Biochemist: The target is a thioredoxin from Mycenaceae: MSMPVEVHSIQEWNNIVEASRAAGKTIVVDFHAEWCGPCKVIAPRFNQLASQNPQVQFLRVDVDEQSQIAEAFHITAMPTFFAIKDQSVVGTLRGADPKALAHLVRQHAGPNPPVAPSALNDKENSQPAVSYL

The starting design is a 79-residue minibinder: SDEEIEEDFEELVEFLREFLRSFLEDLEEILRREGERSEEEVIEAIRALIELYREAFEMLLGRDQDLIEAYIERVRRRQ

Where do they meet?

Structural biologist: The binder's first two helices cover the target's Trp35, Cys36, Gly37, Pro38, Val41 and Ile42, and reach its loop at Ala77 and the stretch from Leu93 to Lys99. Every structure and binding outcome here is a computed prediction, not a measurement.

Biochemist: Binder Arg63, in helix 2, lies against target Leu93, hydrogen-bonds to the Arg94 backbone and forms a salt bridge with Asp97. Does arginine 63 to lysine tend to improve or spoil binding?

Structural biologist: It is predicted to spoil it, so the start remains our template, the best design so far. No reliable pose emerges; perhaps lysine's shorter, amine-tipped chain fits this spot poorly.

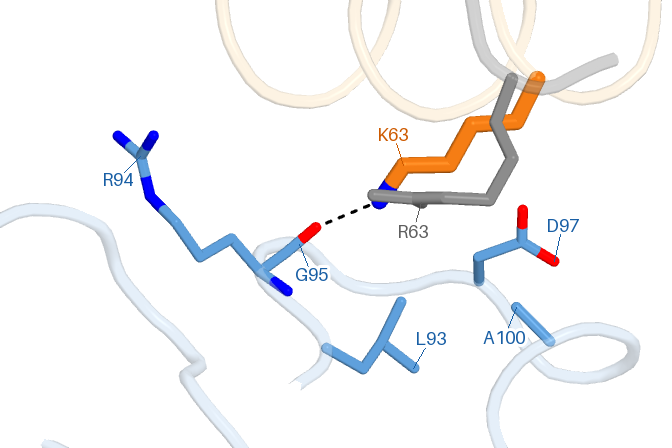
Arginine 63 to lysine near target Leu93, Arg94 and Asp97, with the old side chain gray, the new one orange and target residues blue. Dashes in these pictures mark polar contacts in a single prediction; the description keeps to bonds found in a majority of the models.

Biochemist: Next door, binder Asp64 sits close to target Asp97. Tell me if aspartate 64 to asparagine compromises binding.

Structural biologist: It doesn't; predicted binding is far stronger, and this becomes the template. Asn64 hydrogen-bonds to Asp97, so the likely gain is trading repulsion between two acids for a favorable contact.

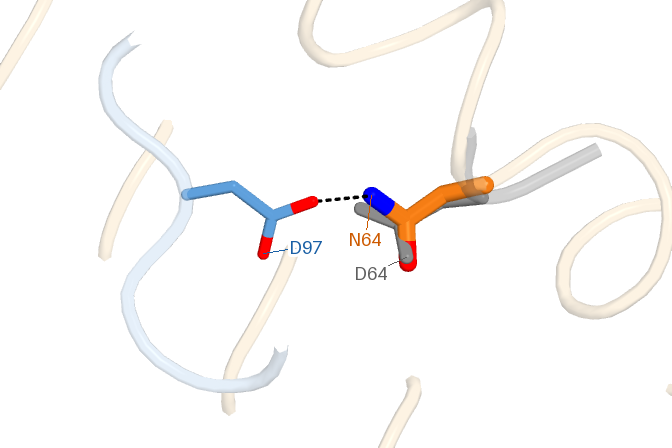
Aspartate 64 to asparagine beside target Asp97.

Biochemist: In helix 1, binder Glu18 forms a salt bridge with target Arg45. Is glutamate 18 to isoleucine expected to increase affinity?

Structural biologist: No, a decrease is expected. Ile18 rests against target Val41, which apparently does not repay the lost charge pair. Its beta-branched shape may also suit the helix poorly.

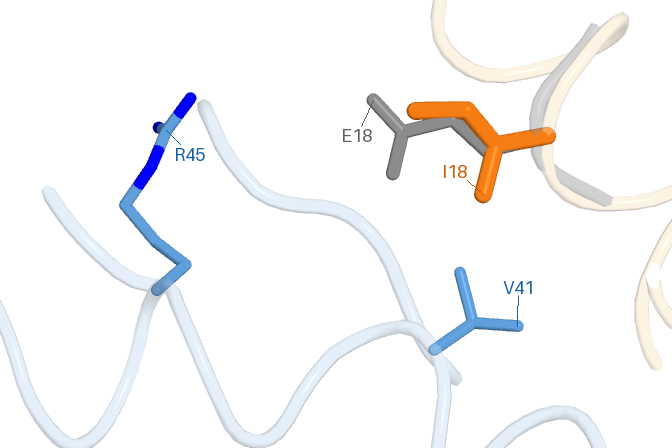
Glutamate 18 to isoleucine near target Val41 and Arg45.

Biochemist: Binder Asp8, in helix 1, pairs with target Lys99, while binder Tyr53, in helix 2, covers target Gly37 and Pro38. Does aspartate 8 to alanine with tyrosine 53 to serine make the binder stickier?

Structural biologist: No, far less sticky in the prediction, with no dependable pose. Losing the salt bridge, the aromatic cover or both could be responsible.

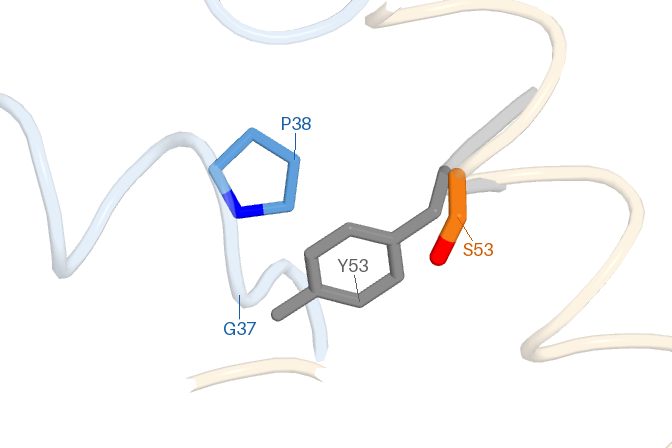
Tyrosine 53 to serine, laid onto the earlier design's pose, with target Gly37 and Pro38.

Biochemist: Binder Glu7, in helix 1, has no stable target contact, and Glu18 still pairs with target Arg45. If I drop the variant combining glutamate 7 to arginine and glutamate 18 to leucine, do I miss a better binder?

Structural biologist: Yes, keep it; it is predicted to bind better and becomes the template. Arg7 finds no steady partner, and Leu18 meets target Val41. Isoleucine makes that contact too, so leucine's greater ease in a helix or the charge reversal at position 7 may matter. Neither mutation can take sole credit.

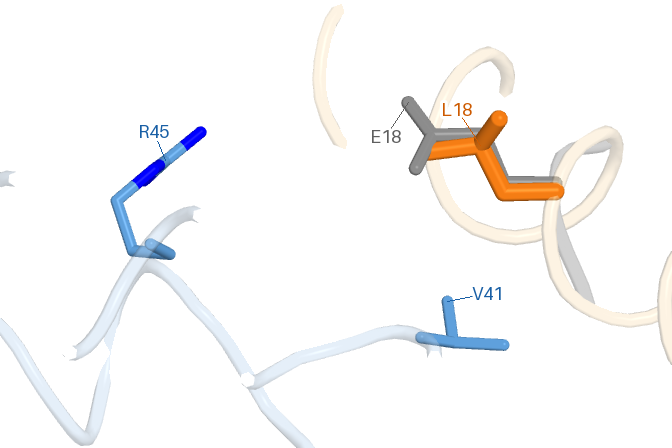
Glutamate 18 to leucine near target Val41 and Arg45.

Biochemist: Binder Leu18 now touches target Val41, and binder Arg63 holds target Leu93, Arg94 and Asp97. Does leucine 18 to phenylalanine with arginine 63 to glycine bind more tightly than the template?

Structural biologist: No, modelled binding is far weaker. Phe18 only grazes Val41 and Gly63 hardly reaches Asp97. Both spots lose packing, and a new salt bridge from binder Glu11 to target Lys99 seems unable to compensate.

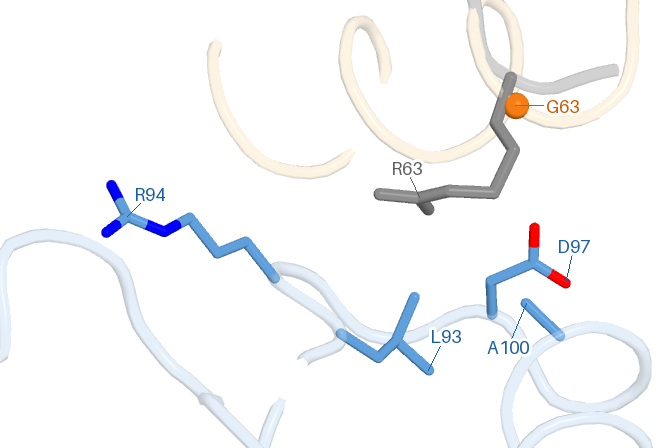
Arginine 63 to glycine near target Leu93, Arg94 and Asp97.

Biochemist: Binder Asp26, in helix 1, pairs with target Lys40 in the starting design but only brushes Gly37 in this template. Does aspartate 26 to leucine, with leucine 18 to phenylalanine over target Val41, tend to improve or spoil binding?

Structural biologist: It spoils predicted binding badly. Without a trustworthy pose, contacts cannot say why. Both variants carrying Phe18 fare poorly, but neither isolates it.

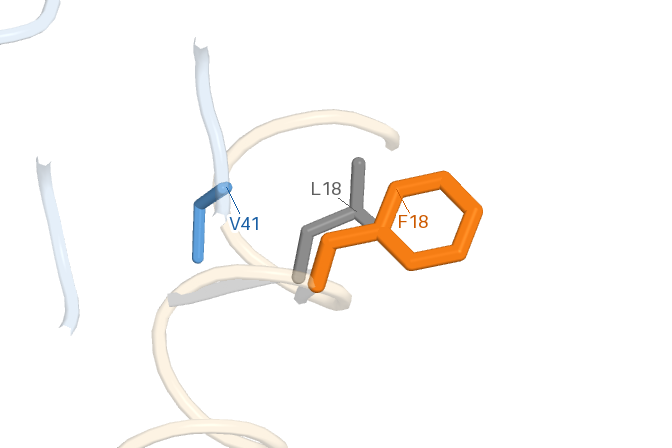
Leucine 18 to phenylalanine beside target Val41.

Biochemist: Binder Phe19, in helix 1, sits against target Pro38, Val41 and Ala96. Tell me if phenylalanine 19 to leucine compromises binding.

Structural biologist: It doesn't; it strengthens computed binding and joins the template. Leu19 keeps Pro38 and Val41 but gives up Ala96. The contacts alone don't explain the gain, though a smaller side chain may let the helix settle more comfortably.

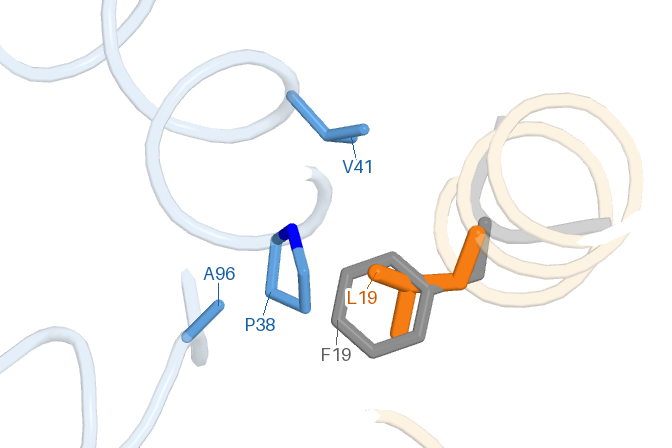
Phenylalanine 19 to leucine with target Pro38, Val41 and Ala96.

Biochemist: Binder Asp26 still skims target Gly37. Is aspartate 26 to asparagine expected to increase affinity?

Structural biologist: No real change is expected, so aspartate stays. Asn26 skims Gly37 in the same way, suggesting that the charge matters little in this template.

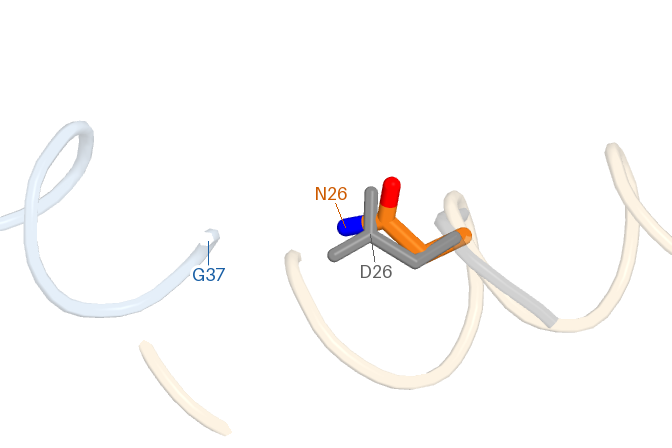
Aspartate 26 to asparagine near target Gly37.

Biochemist: Take that same lightly engaged Asp26, along with binder Tyr53 over target Gly37 and Pro38. Does aspartate 26 to histidine with tyrosine 53 to arginine make the binder stickier?

Structural biologist: No, it is predicted to be much less sticky, and its placement is uncertain. A flexible, charged chain is plausibly a poor substitute for a ring against glycine and proline. Both variants replacing Tyr53 suffer, although each carries another mutation.

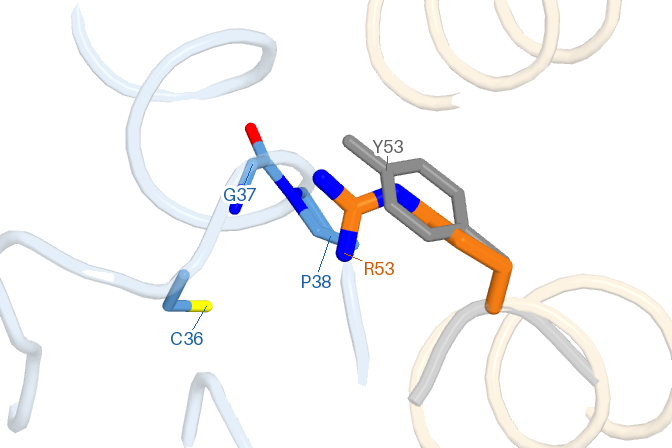
Tyrosine 53 to arginine, laid onto the earlier design's pose, with target Cys36, Gly37 and Pro38.

Biochemist: Binder Ser22, in helix 1, makes glancing contact with target Gly37 and Val41. Would dropping serine 22 to alanine mean missing a better binder?

Structural biologist: No, it is expected to bind about the same, and serine stays. Ala22 just brushes Val41, so the hydroxyl probably contributes little.

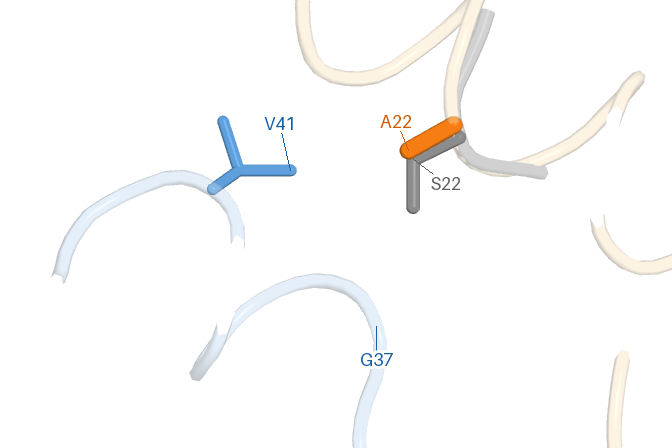
Serine 22 to alanine near target Gly37 and Val41.

Biochemist: In helix 2, binder Leu52 nestles against target Trp35, Cys36 and Pro38. Does the leucine 52 to tryptophan variant bind more tightly than the template?

Structural biologist: No, predicted binding is weaker. Trp52 keeps those partners and adds target Met78, but binder Met59 loses its contact with target Arg94. The bulky ring may shift helix 2, gaining one contact at the expense of the overall fit.

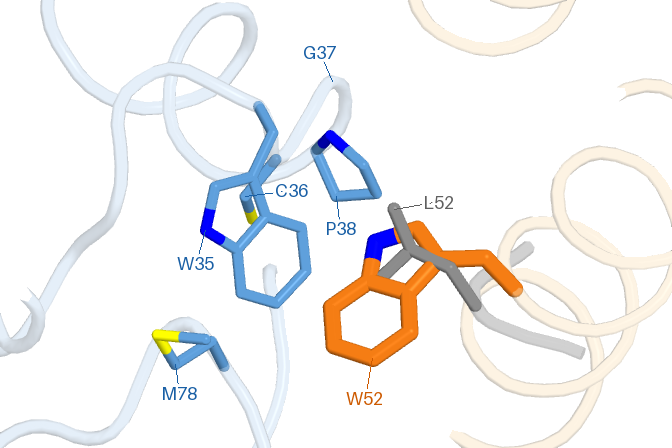
Leucine 52 to tryptophan with target Trp35, Cys36, Pro38 and Met78.

Biochemist: Binder Arg63 retains its packing with target Leu93, its hydrogen bond to Arg94 and its salt bridge with Asp97. Does arginine 63 to methionine tend to improve or spoil binding?

Structural biologist: It seems to do neither in the prediction, so arginine stays. Met63 lies against Leu93 and Asp97 without either polar bond, suggesting that good packing can stand in for them. Lysine's decline suggests that positive charge alone is insufficient, although that variant still has binder Asp64 next door.

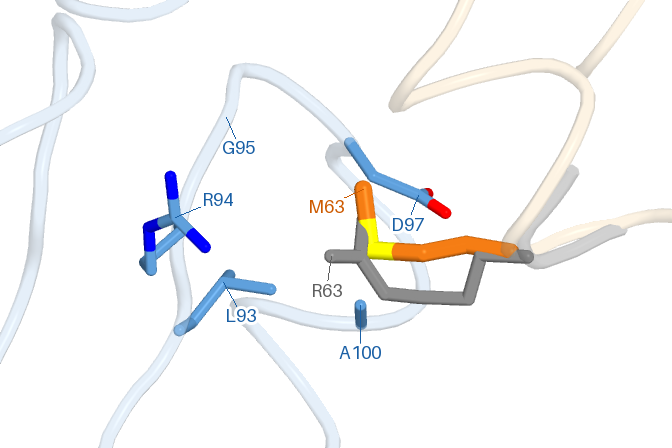
Arginine 63 to methionine near target Leu93, Arg94 and Asp97.

Biochemist: Back at binder Leu52, against target Trp35, Cys36 and Pro38, tell me if leucine 52 to methionine compromises binding.

Structural biologist: No, modelled binding is intact but no better, so leucine stays. Met52 touches the same residues. Set beside tryptophan, this suggests that the spot prefers a medium-sized hydrophobic chain.

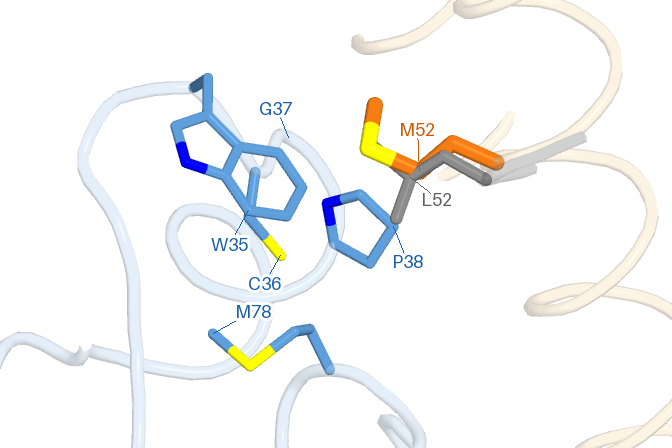
Leucine 52 to methionine with target Trp35, Cys36, Pro38 and Met78.

Biochemist: Binder Glu51, in helix 2, has no lasting contact with the target. Is glutamate 51 to alanine expected to increase affinity?

Structural biologist: No change is expected, and the template stands. Ala51 has no steady partner either. Binder Glu55 gains a salt bridge with target Arg94, but it apparently adds little.

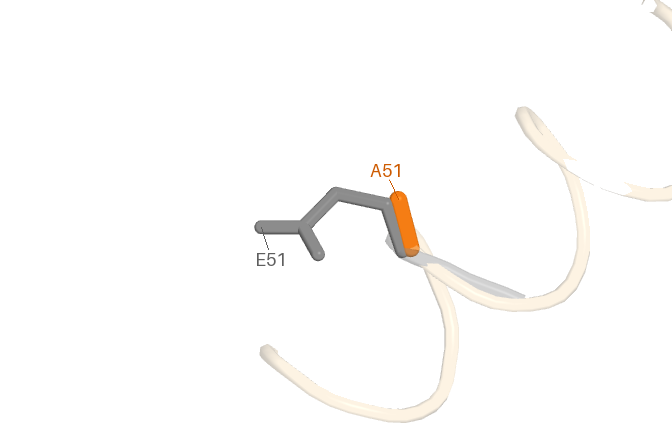
Glutamate 51 to alanine, with no target residue close enough to be drawn.

Biochemist: Binder Leu60, in helix 2, leans on target Asp97, which binder Arg63 engages along with target Leu93 and Arg94. Does leucine 60 to serine with arginine 63 to glycine make the binder stickier?

Structural biologist: No, it is computed to be far less sticky. Ser60 scarcely reaches target Ala96 and Asp97, Gly63 only grazes Asp97, and binder Met59 loses target Ala77 and Arg94. Shortening both side chains probably loosens this end of the interface, and glycine may weaken the helix, but their shares cannot be separated.

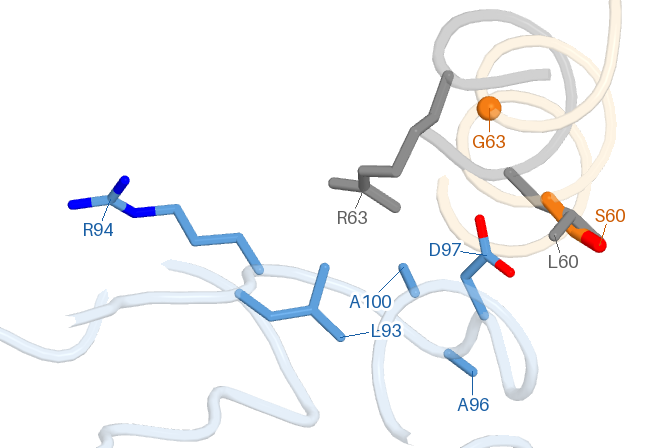
Arginine 63 to glycine and leucine 60 to serine near target Leu93, Arg94, Ala96 and Asp97.

Biochemist: Binder Leu18 meets target Val41, and binder Ala56, in helix 2, sits against target Pro38. If I drop leucine 18 to tryptophan with alanine 56 to leucine, do I miss a better binder?

Structural biologist: No, drop it; predicted binding declines sharply, and no convincing pose emerges. Both mutations add bulk where the partners already touch, so crowding at either position is plausible.

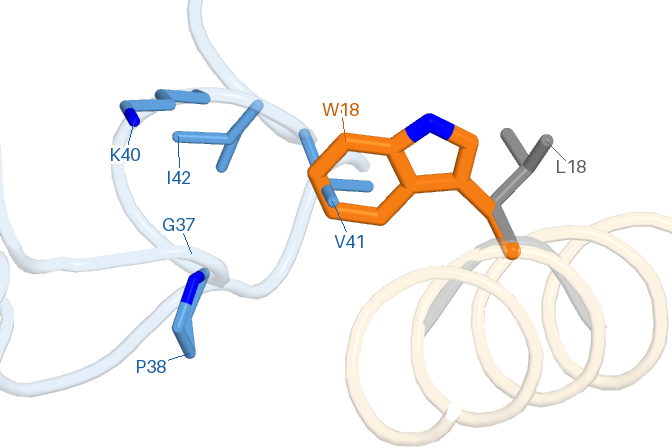
Leucine 18 to tryptophan, laid onto the earlier design's pose, with target Pro38, Lys40, Val41 and Ile42.

Biochemist: Which design comes out best overall?

Structural biologist: The one carrying glutamate 7 to arginine, glutamate 18 to leucine, phenylalanine 19 to leucine and aspartate 64 to asparagine. It is predicted to bind far better than the start, with a confidently modelled interface. Its sequence is: SDEEIERDFEELVEFLRLLLRSFLEDLEEILRREGERSEEEVIEAIRALIELYREAFEMLLGRNQDLIEAYIERVRRRQ

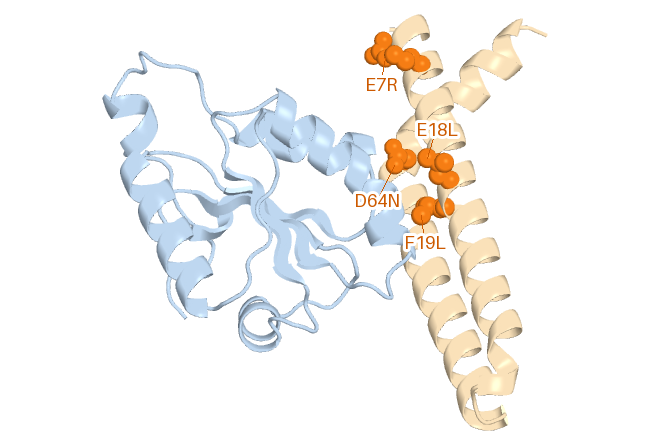
The final complex, with the target pale blue, the binder pale orange and side chains that differ from the start as orange spheres.

Biochemist: So what does this target want from a binder?

Structural biologist: The predictions favor a fitted, largely hydrophobic cover over the target from Trp35 to Ile42. On the binder, that means leucine at 19, leucine or methionine at 52, and Leu18, whose benefit appears together with Arg7. Aromatic Tyr53 and small Ala56 seem worth keeping against target Pro38, though that evidence comes from paired mutations, as does the case for binder Asp8 opposite target Lys99. Binder Phe15 and Met59 also pack broadly, but are never varied.

Around target Asp97, the predictions favor a neutral hydrogen-bonding residue at binder position 64, a long, well-packed arginine or methionine at 63, and probably leucine at 60. Positions 22, 26 and 51 tolerate the mild mutations tried. The predictions disfavor an acid at 64, lysine at 63, isoleucine at 18 and tryptophan at 52, along with combinations that strip down 60 and 63, replace Tyr53 or add bulk at 18 and 56.